Client: What surface of the target does this minibinder cover?

Consultant: The target is the Fe-S cluster assembly iron-binding protein IscA, from Bacillota. The surface spans several strands, their adjoining loops and part of a helix, mixing hydrophobic and charged side chains. All structures and binding effects here are computed, and none is measured.

Client: The target sequence is: MIVITEKAINFLNKKGRREVIIEYPEYRASCECAFVQVPEIFAKKPKTEENYCKTVVDGVEVFLSKQVALPAENDVTIDLDSFLGIKSLTVSGFKSED

The starting binder, 82 residues long, is: NEEEEEESAQGDAQDAERFLKMALKRVAAEIRRLMRQLMQARRRGASRRRLVRLQQKLRRHMRILRFLKRKLARARARRLNN

Predicted structure:
Amino acid sequence: MIVITEKAINFLNKKGRREVIIEYPEYRASCECAFVQVPEIFAKKPKTEENYCKTVVDGVEVFLSKQVALPAENDVTIDLDSFLGIKSLTVSGFKSED
Amino acid sequence: NEEEEEESAQGDAQDAERFLKMALKRVAAEIRRLMRQLMQARRRGASRRRLVRLQQKLRRHMRILRFLKRKLARARARRLNN
């Protein structure tokens, strides 16, 4: 199941954004920072919907890539992180425990 | 591609540029620190969980770095036009 924290909902509402994409990011084999493939979240609308399964959670359209499997035993959480006052969405609950 | 909210409103162009330069310095330092930690963790055979956390932090900071570079370039362009 996908859950969205209050912080993340408030952030999306403030930006006037109601669409998010959960998918594996582009991976470059030569990059040392890409030892493990995990899904990431982006606050954007997909160009086409054919590679996504759409679901609505708390008024937010969540486009889940067909290549991403939801875990059966725990929730996937969409949350908000802040670094130097710069806010960005995060997603957790895939493959490894946070 | 504005996935990130602008950090804060600065009162004028000089304050905004100074803030962006300081933020860039801190993000670059954090990226270097995370890269070292990731390489050390990989060499020690750290858990998948540890590697994932470091990788996700590093990728997030790299996106923030790109965002800040764009904001700084725009701030400098506005200053030169004044």
């Amino acid at each position: 199941m996908i859950v969205i924290t209050e912080k993340a909902i408030n952030f999306l509402n403030k930006k006037g954004r109601r669409e998010v994409i959960i998918e594996y990011p582009e991976y470059r084999a030569s990059c040392e920072c890409a030892f493990v493939q995990v899904p990431e979240i982006f606050a954007k609308k997909p160009k086409t919907e054919e590679n996504y399964c759409k679901t609505v959670v708390d008024g937010v359209e969540v486009f889940l890539s067909k290549q991403v499997a939801l875990p059966a035993e725990n929730d996937v959480t969409i949350d908000l992180d802040s670094f130097l006052g710069i806010k960005s969405l995060t997603v957790s609950g895939f493959k490894s425990e946070d | 591609n504005e996935e990130e909210e602008e950090e804060s409103a600065q009162g004028d162009a000089q304050d905004a540029e100074r803030f962006l330069k300081m933020a860039l310095k801190r993000v670059a330092a954090e990226i270097r620190r995370l890269m070292r930690q990731l390489m050390q963790a990989r060499r020690r055979g750290a858990s998948r969980r540890r590697l994932v956390r470091l990788q996700q932090k590093l990728r997030r900071h790299m996106r923030i770095l790109r965002f800040l570079k764009r904001k700084l370039a725009r701030a400098r362009a506005r200053r030169l036009n004044n």

What happens with aspartate in place of Glu5 and glutamine in place of Glu7, in the binder's N-terminal loop?

Consultant: The pair is predicted to be neutral. Neither design can be placed reliably on IscA. The start remains the template, meaning the best design so far, from which each mutant is made and against which it is judged.

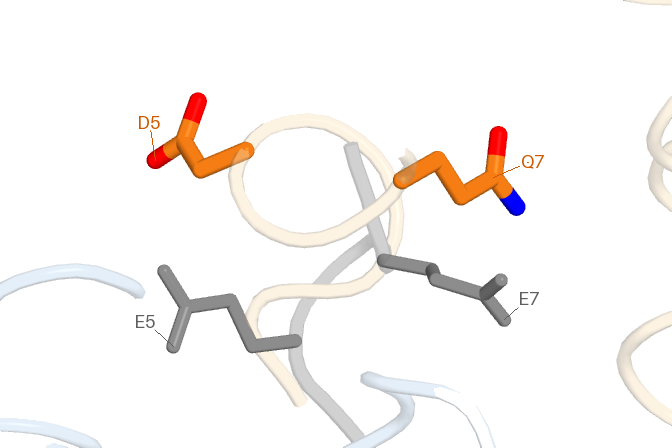
Aspartate in place of Glu5 and glutamine in place of Glu7, with the old binder overlaid on the new pose (old side chains gray, new orange, target residues blue, though none is near enough here). These views use one predicted model apiece and draw its polar contacts as dashes; some don't hold up in repeat predictions, and the text doesn't count them.

Client: And aspartate in place of Glu3, with arginine in place of Glu7?

Consultant: Predicted binding is about the same. Even with a charge reversed in the loop, the binder's position stays uncertain.

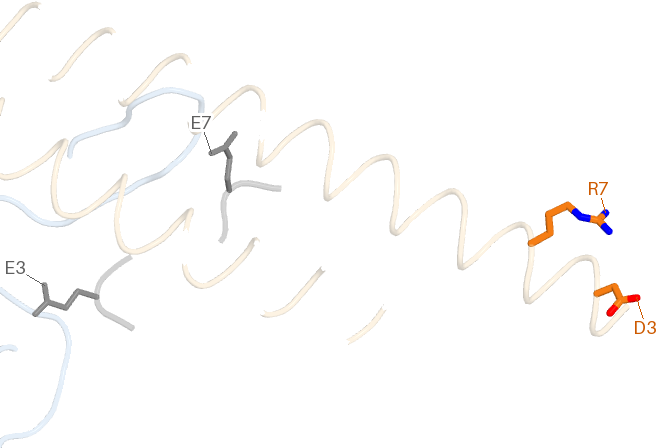
Aspartate in place of Glu3 and arginine in place of Glu7, overlaid on the new pose with no target residue nearby.

Client: Glutamine in place of Glu7, with methionine in place of Arg26 in helix 1?

Consultant: This is also predicted to be neutral. Removing both charges yields no dependable binding mode.

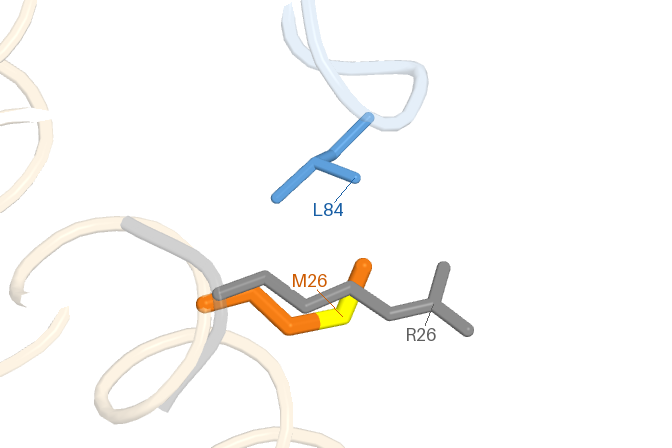
Methionine in place of Arg26, with target Leu84.

Client: In helix 2, serine in place of Arg48 and tryptophan in place of Met62?

Consultant: The modelled interaction hardly changes, and the placement remains unresolved despite the large new ring.

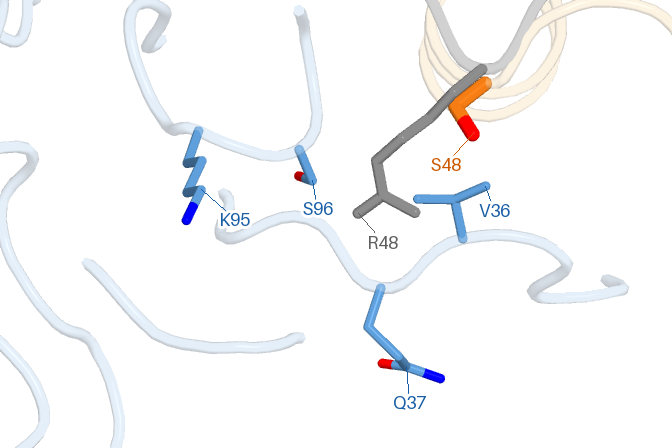
Serine in place of Arg48, with target Val36, Gln37, Lys95 and Ser96.

Client: Valine in place of Leu38 in helix 1, and arginine in place of Phe67 in helix 2?

Consultant: Predicted binding is weaker. Losing hydrophobic surface may matter, but there are no trustworthy contacts to explain it.

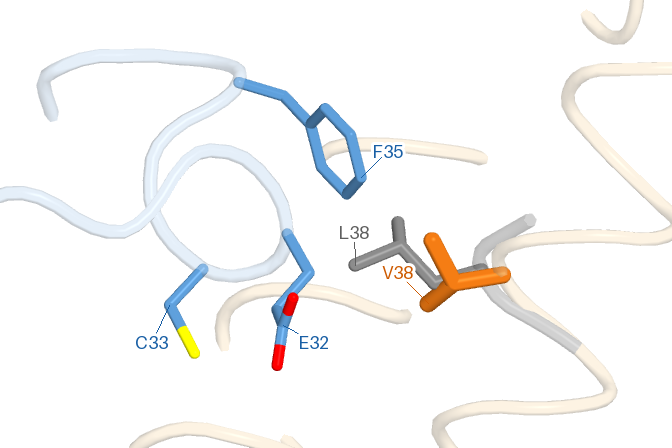
Valine in place of Leu38, with target Glu32, Cys33 and Phe35.

Client: Phenylalanine in place of both Glu4 in the loop and His61 in helix 2?

Consultant: The pair is predicted to be beneficial and becomes the template. A defined pose emerges: Phe4 lies against target Ile86 and Ser88, its backbone hydrogen-bonding to target Lys15, while Phe61 meets target Phe83. The rings plausibly anchor the binder on this hydrophobic stretch, though their contributions cannot be separated.

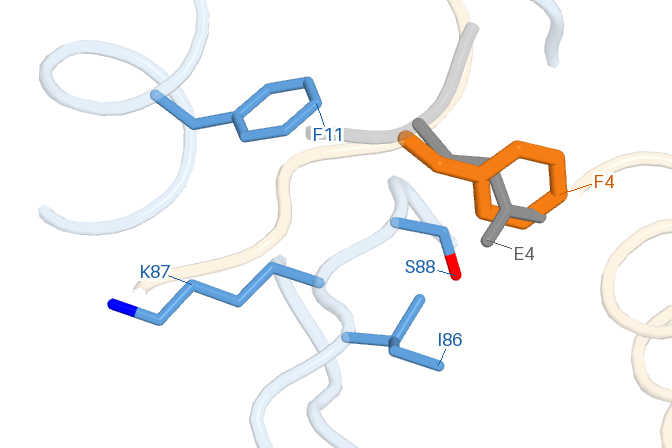
Phenylalanine in place of Glu4, with target Phe11, Ile86, Lys87 and Ser88.

Client: Aspartate in place of Glu3, with phenylalanine in place of Val52 in helix 2?

Consultant: The modelled interaction gets stronger, and both are kept. Glu3 only grazes the target, whereas Asp3 hydrogen-bonds to the backbone of target Ala43. Val52 touches target Val36 and Val38; the larger Phe52 also reaches Pro39 and Ser96, perhaps filling that surface better. Binder Gln56 and Arg63 gain hydrogen bonds to the target backbone, while Gln55 loses one.

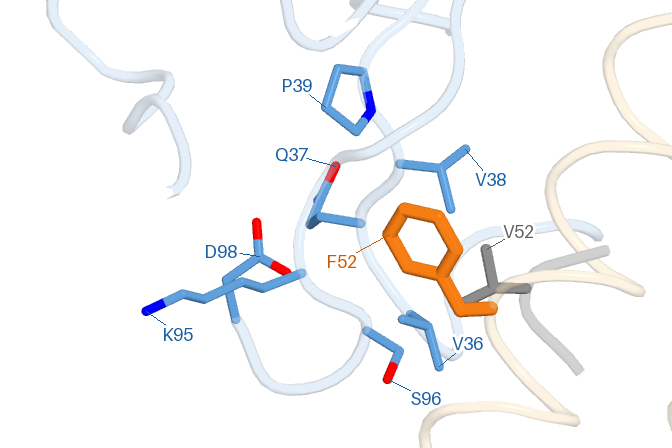
Phenylalanine in place of Val52, with target Val36, Val38, Pro39 and Ser96.

Client: Glutamine in place of Arg48 and methionine in place of Gln55, both in helix 2?

Consultant: Predicted binding is stronger, making this the template. Position 48 has little contact either way. Met55 gives up glutamine's hydrogen bond to the backbone of target Cys33, but nestles among Tyr27, Cys33, Val36 and Val38, a patch that probably suits a flexible nonpolar chain. Binder Met35, Met39 and Leu51 also gain contacts along that target loop.

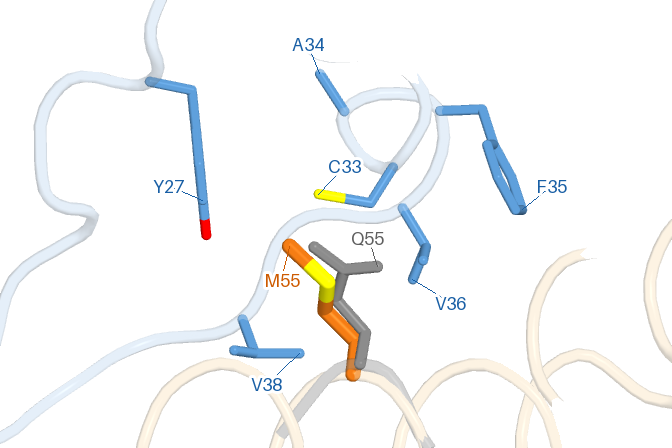
Methionine in place of Gln55, with target Tyr27, Cys33, Val36 and Val38.

Client: Further along, histidine in place of Arg59 and phenylalanine in place of Arg63?

Consultant: This mutant is predicted to be strongly deleterious. Both arginines form salt bridges with target Glu40. His59 still hydrogen-bonds to target Tyr27 and Glu40, but Phe63 merely brushes Phe42 and loses the bond to the Ile41 backbone. Leaving Glu40 without its positive partners is a likely cost.

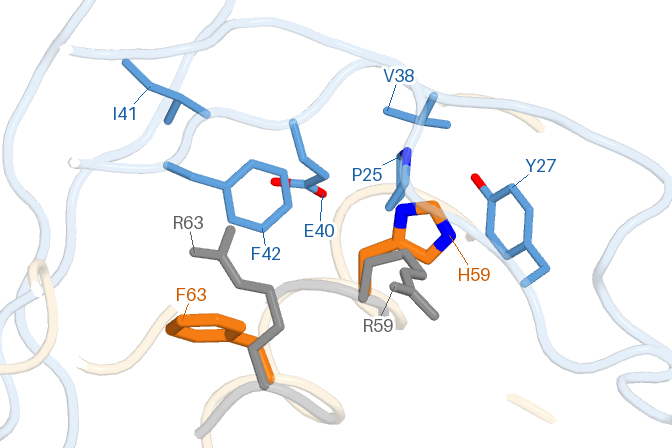
Histidine in place of Arg59 and phenylalanine in place of Arg63, with target Tyr27, Glu40, Ile41 and Phe42.

Client: Leucine in place of both Ala23 in helix 1 and Met55?

Consultant: Predicted binding is far weaker, and the pose becomes unreliable. In the template, Ala23 skims target Leu84 and Met55 occupies the Tyr27 patch. Branched leucine might fit poorly at either site.

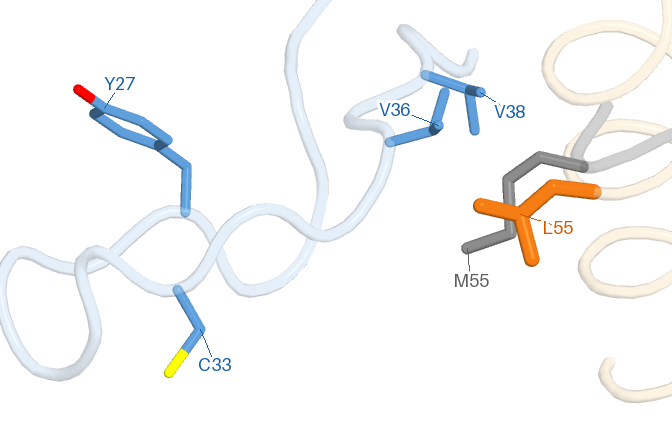
Leucine in place of Met55, with target Tyr27, Cys33, Val36 and Val38.

Client: Valine in place of Phe52 and glutamine in place of Arg59?

Consultant: The modelled interaction gets weaker. Val52 retains target Val38 but loses Pro39, Phe94 and Lys95. Gln59 hydrogen-bonds to target Tyr27 and the Val38 backbone, but cannot form the Glu40 salt bridge. Lost bulk, lost charge or both could be responsible.

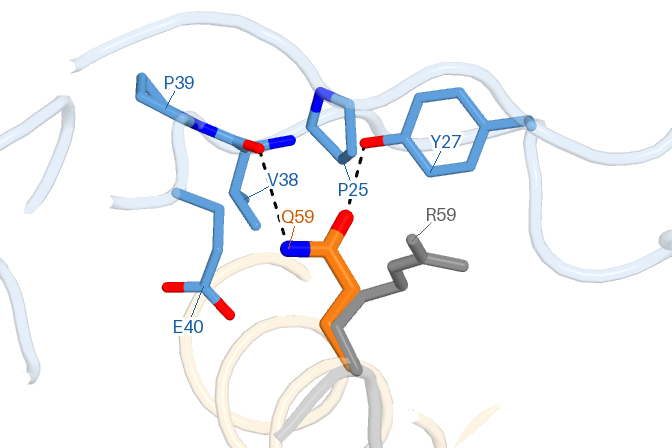
Glutamine in place of Arg59, with target Tyr27, Val38 and Glu40.

Client: Tyrosine in place of both Leu51 and Arg60, in helix 2?

Consultant: Predicted binding is much weaker, with no credible placement left. In the template, Leu51 rests on target Phe35 and Arg60 pairs with target Asp81. Tyrosine may crowd the first site and lacks the charge for the second.

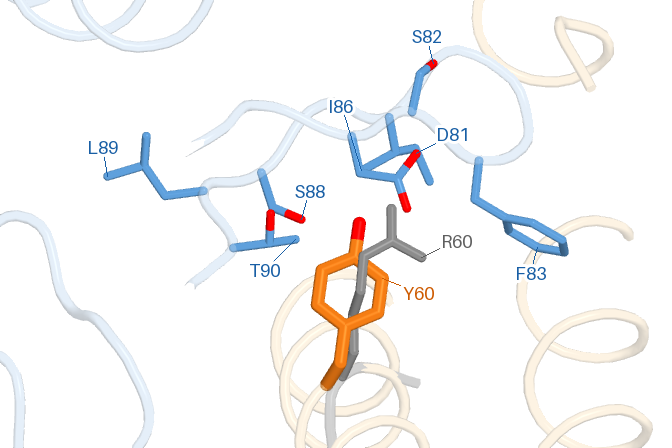
Tyrosine in place of Arg60, overlaid on the template's pose, with target Asp81, Phe83 and Ser88.

Client: Methionine in place of Glu6 in the loop, and alanine in place of Val27 in helix 1?

Consultant: These mutations are predicted to be beneficial, and both enter the template. Glu6 scarcely reaches target Gly85, whereas Met6 lies against Ile86, plausibly extending the hydrophobic cover. Ala27 keeps valine's contact with target Phe83. Binder Met22 gains target Leu84, and Arg60 adds hydrogen bonds to target Asp81 and Ser88, although binder Glu7 releases Gly85.

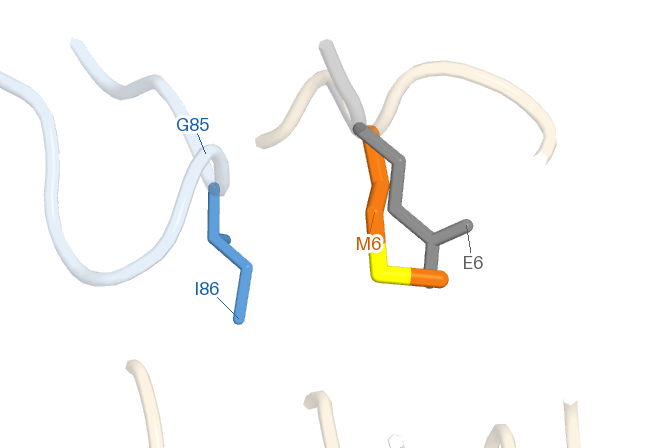
Methionine in place of Glu6, with target Gly85 and Ile86.

Client: Valine in place of Glu5 and proline in place of Arg26?

Consultant: Together they are predicted to be deleterious. Val5 preserves the backbone pairing with target Lys87 but loses the salt bridge to Lys14. Pro26 still touches target Leu84, yet may distort helix 1, where Met22 loses its contact.

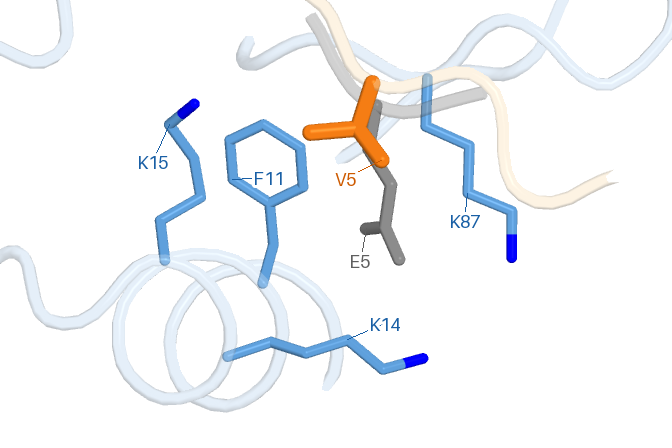
Valine in place of Glu5, with target Phe11, Lys14, Lys15 and Lys87.

Client: Aspartate in place of Glu2 in the loop, and arginine in place of Gln48?

Consultant: Predicted binding is essentially unchanged, so the template stays. The shorter Asp2 loses the salt bridge to target Arg17, while Arg48 reaches target Asp98. These changes may cancel, or both may matter little.

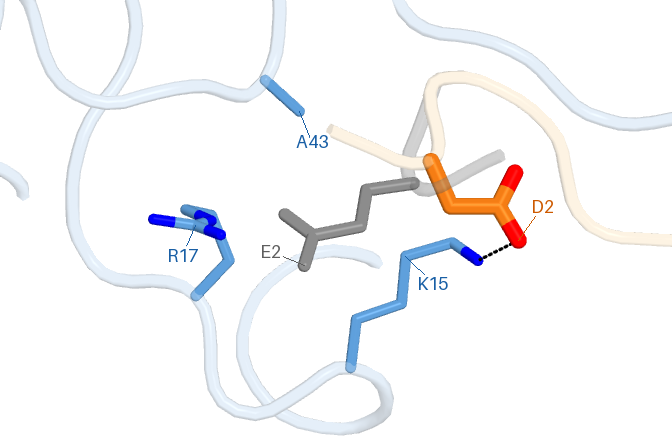
Aspartate in place of Glu2, with target Lys15, Arg17 and Ala43.

Client: Lysine in place of Arg42 in helix 1, again with arginine in place of Gln48?

Consultant: This is predicted to be neutral and is not kept. Lysine, similarly long and positive, preserves the contact with target Phe35. Arg48 again meets target Asp98, while binder Arg49 loses target Glu97.

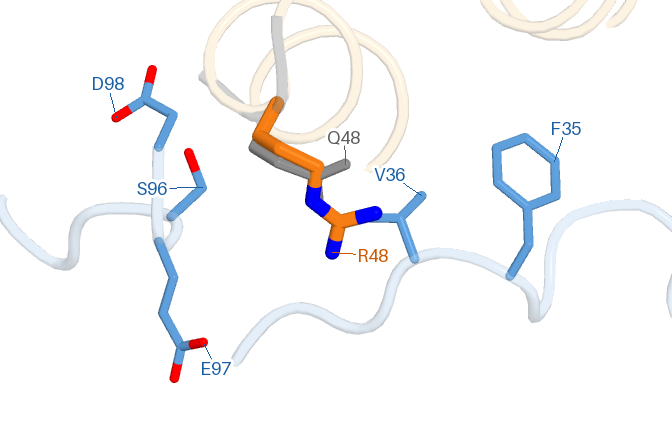
Arginine in place of Gln48, with target Ser96, Glu97 and Asp98.

Client: Threonine in place of Glu5 and glutamine in place of Met55?

Consultant: The modelled interaction gets weaker. Thr5 keeps the backbone pairing but forfeits the salt bridge to target Lys14. Gln55 regains its hydrogen bond to target Cys33 while losing Tyr27 and Val36. Either mutation could account for the decline.

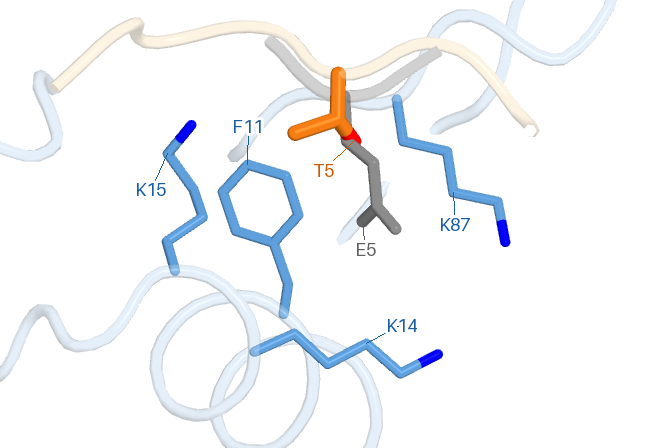
Threonine in place of Glu5, with target Phe11, Lys14, Lys15 and Lys87.

Client: Which design is best overall?

Consultant: The template carrying Asp3, Phe4, Met6, Ala27, Gln48, Phe52, Met55 and Phe61. Its predicted binding is far stronger than the start's, with a confidently modelled interface.

Its sequence is: NEDFEMESAQGDAQDAERFLKMALKRAAAEIRRLMRQLMQARRRGASQRRLFRLMQKLRRFMRILRFLKRKLARARARRLNN

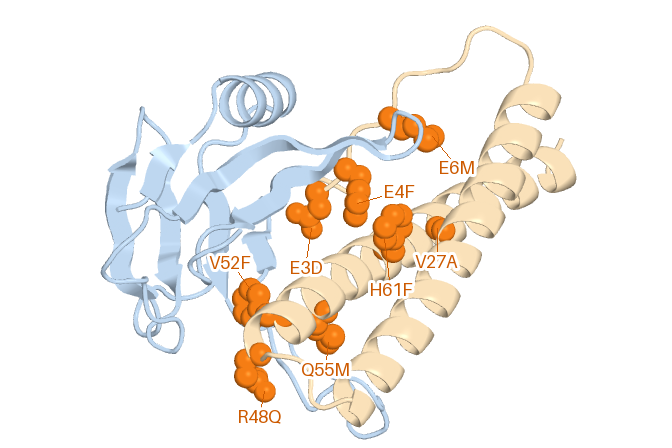
The final complex, with the target pale blue, the binder pale orange and side chains that differ from the start as orange spheres.

Client: What does this target want from a binder?

Consultant: The mutations come in pairs, so individual preferences are inferences. The predictions favor hydrophobic cover in two regions: binder Phe4, Met6 and Phe61 around target Phe83 and Ile86, and aromatic Phe52 with flexible Met55 around target Tyr27, Val38 and Pro39. They also favor matched charges, with binder Arg59 and Arg63 facing target Glu40, Arg60 facing target Asp81, and Glu5 facing target Lys14.

Binder positions 2, 42 and 48 appear tolerant of the changes tried. The predictions argue against removing those matched charges, shrinking Phe52, putting leucine or glutamine in place of Met55, enlarging Ala23 or Leu51, or placing proline within helix 1.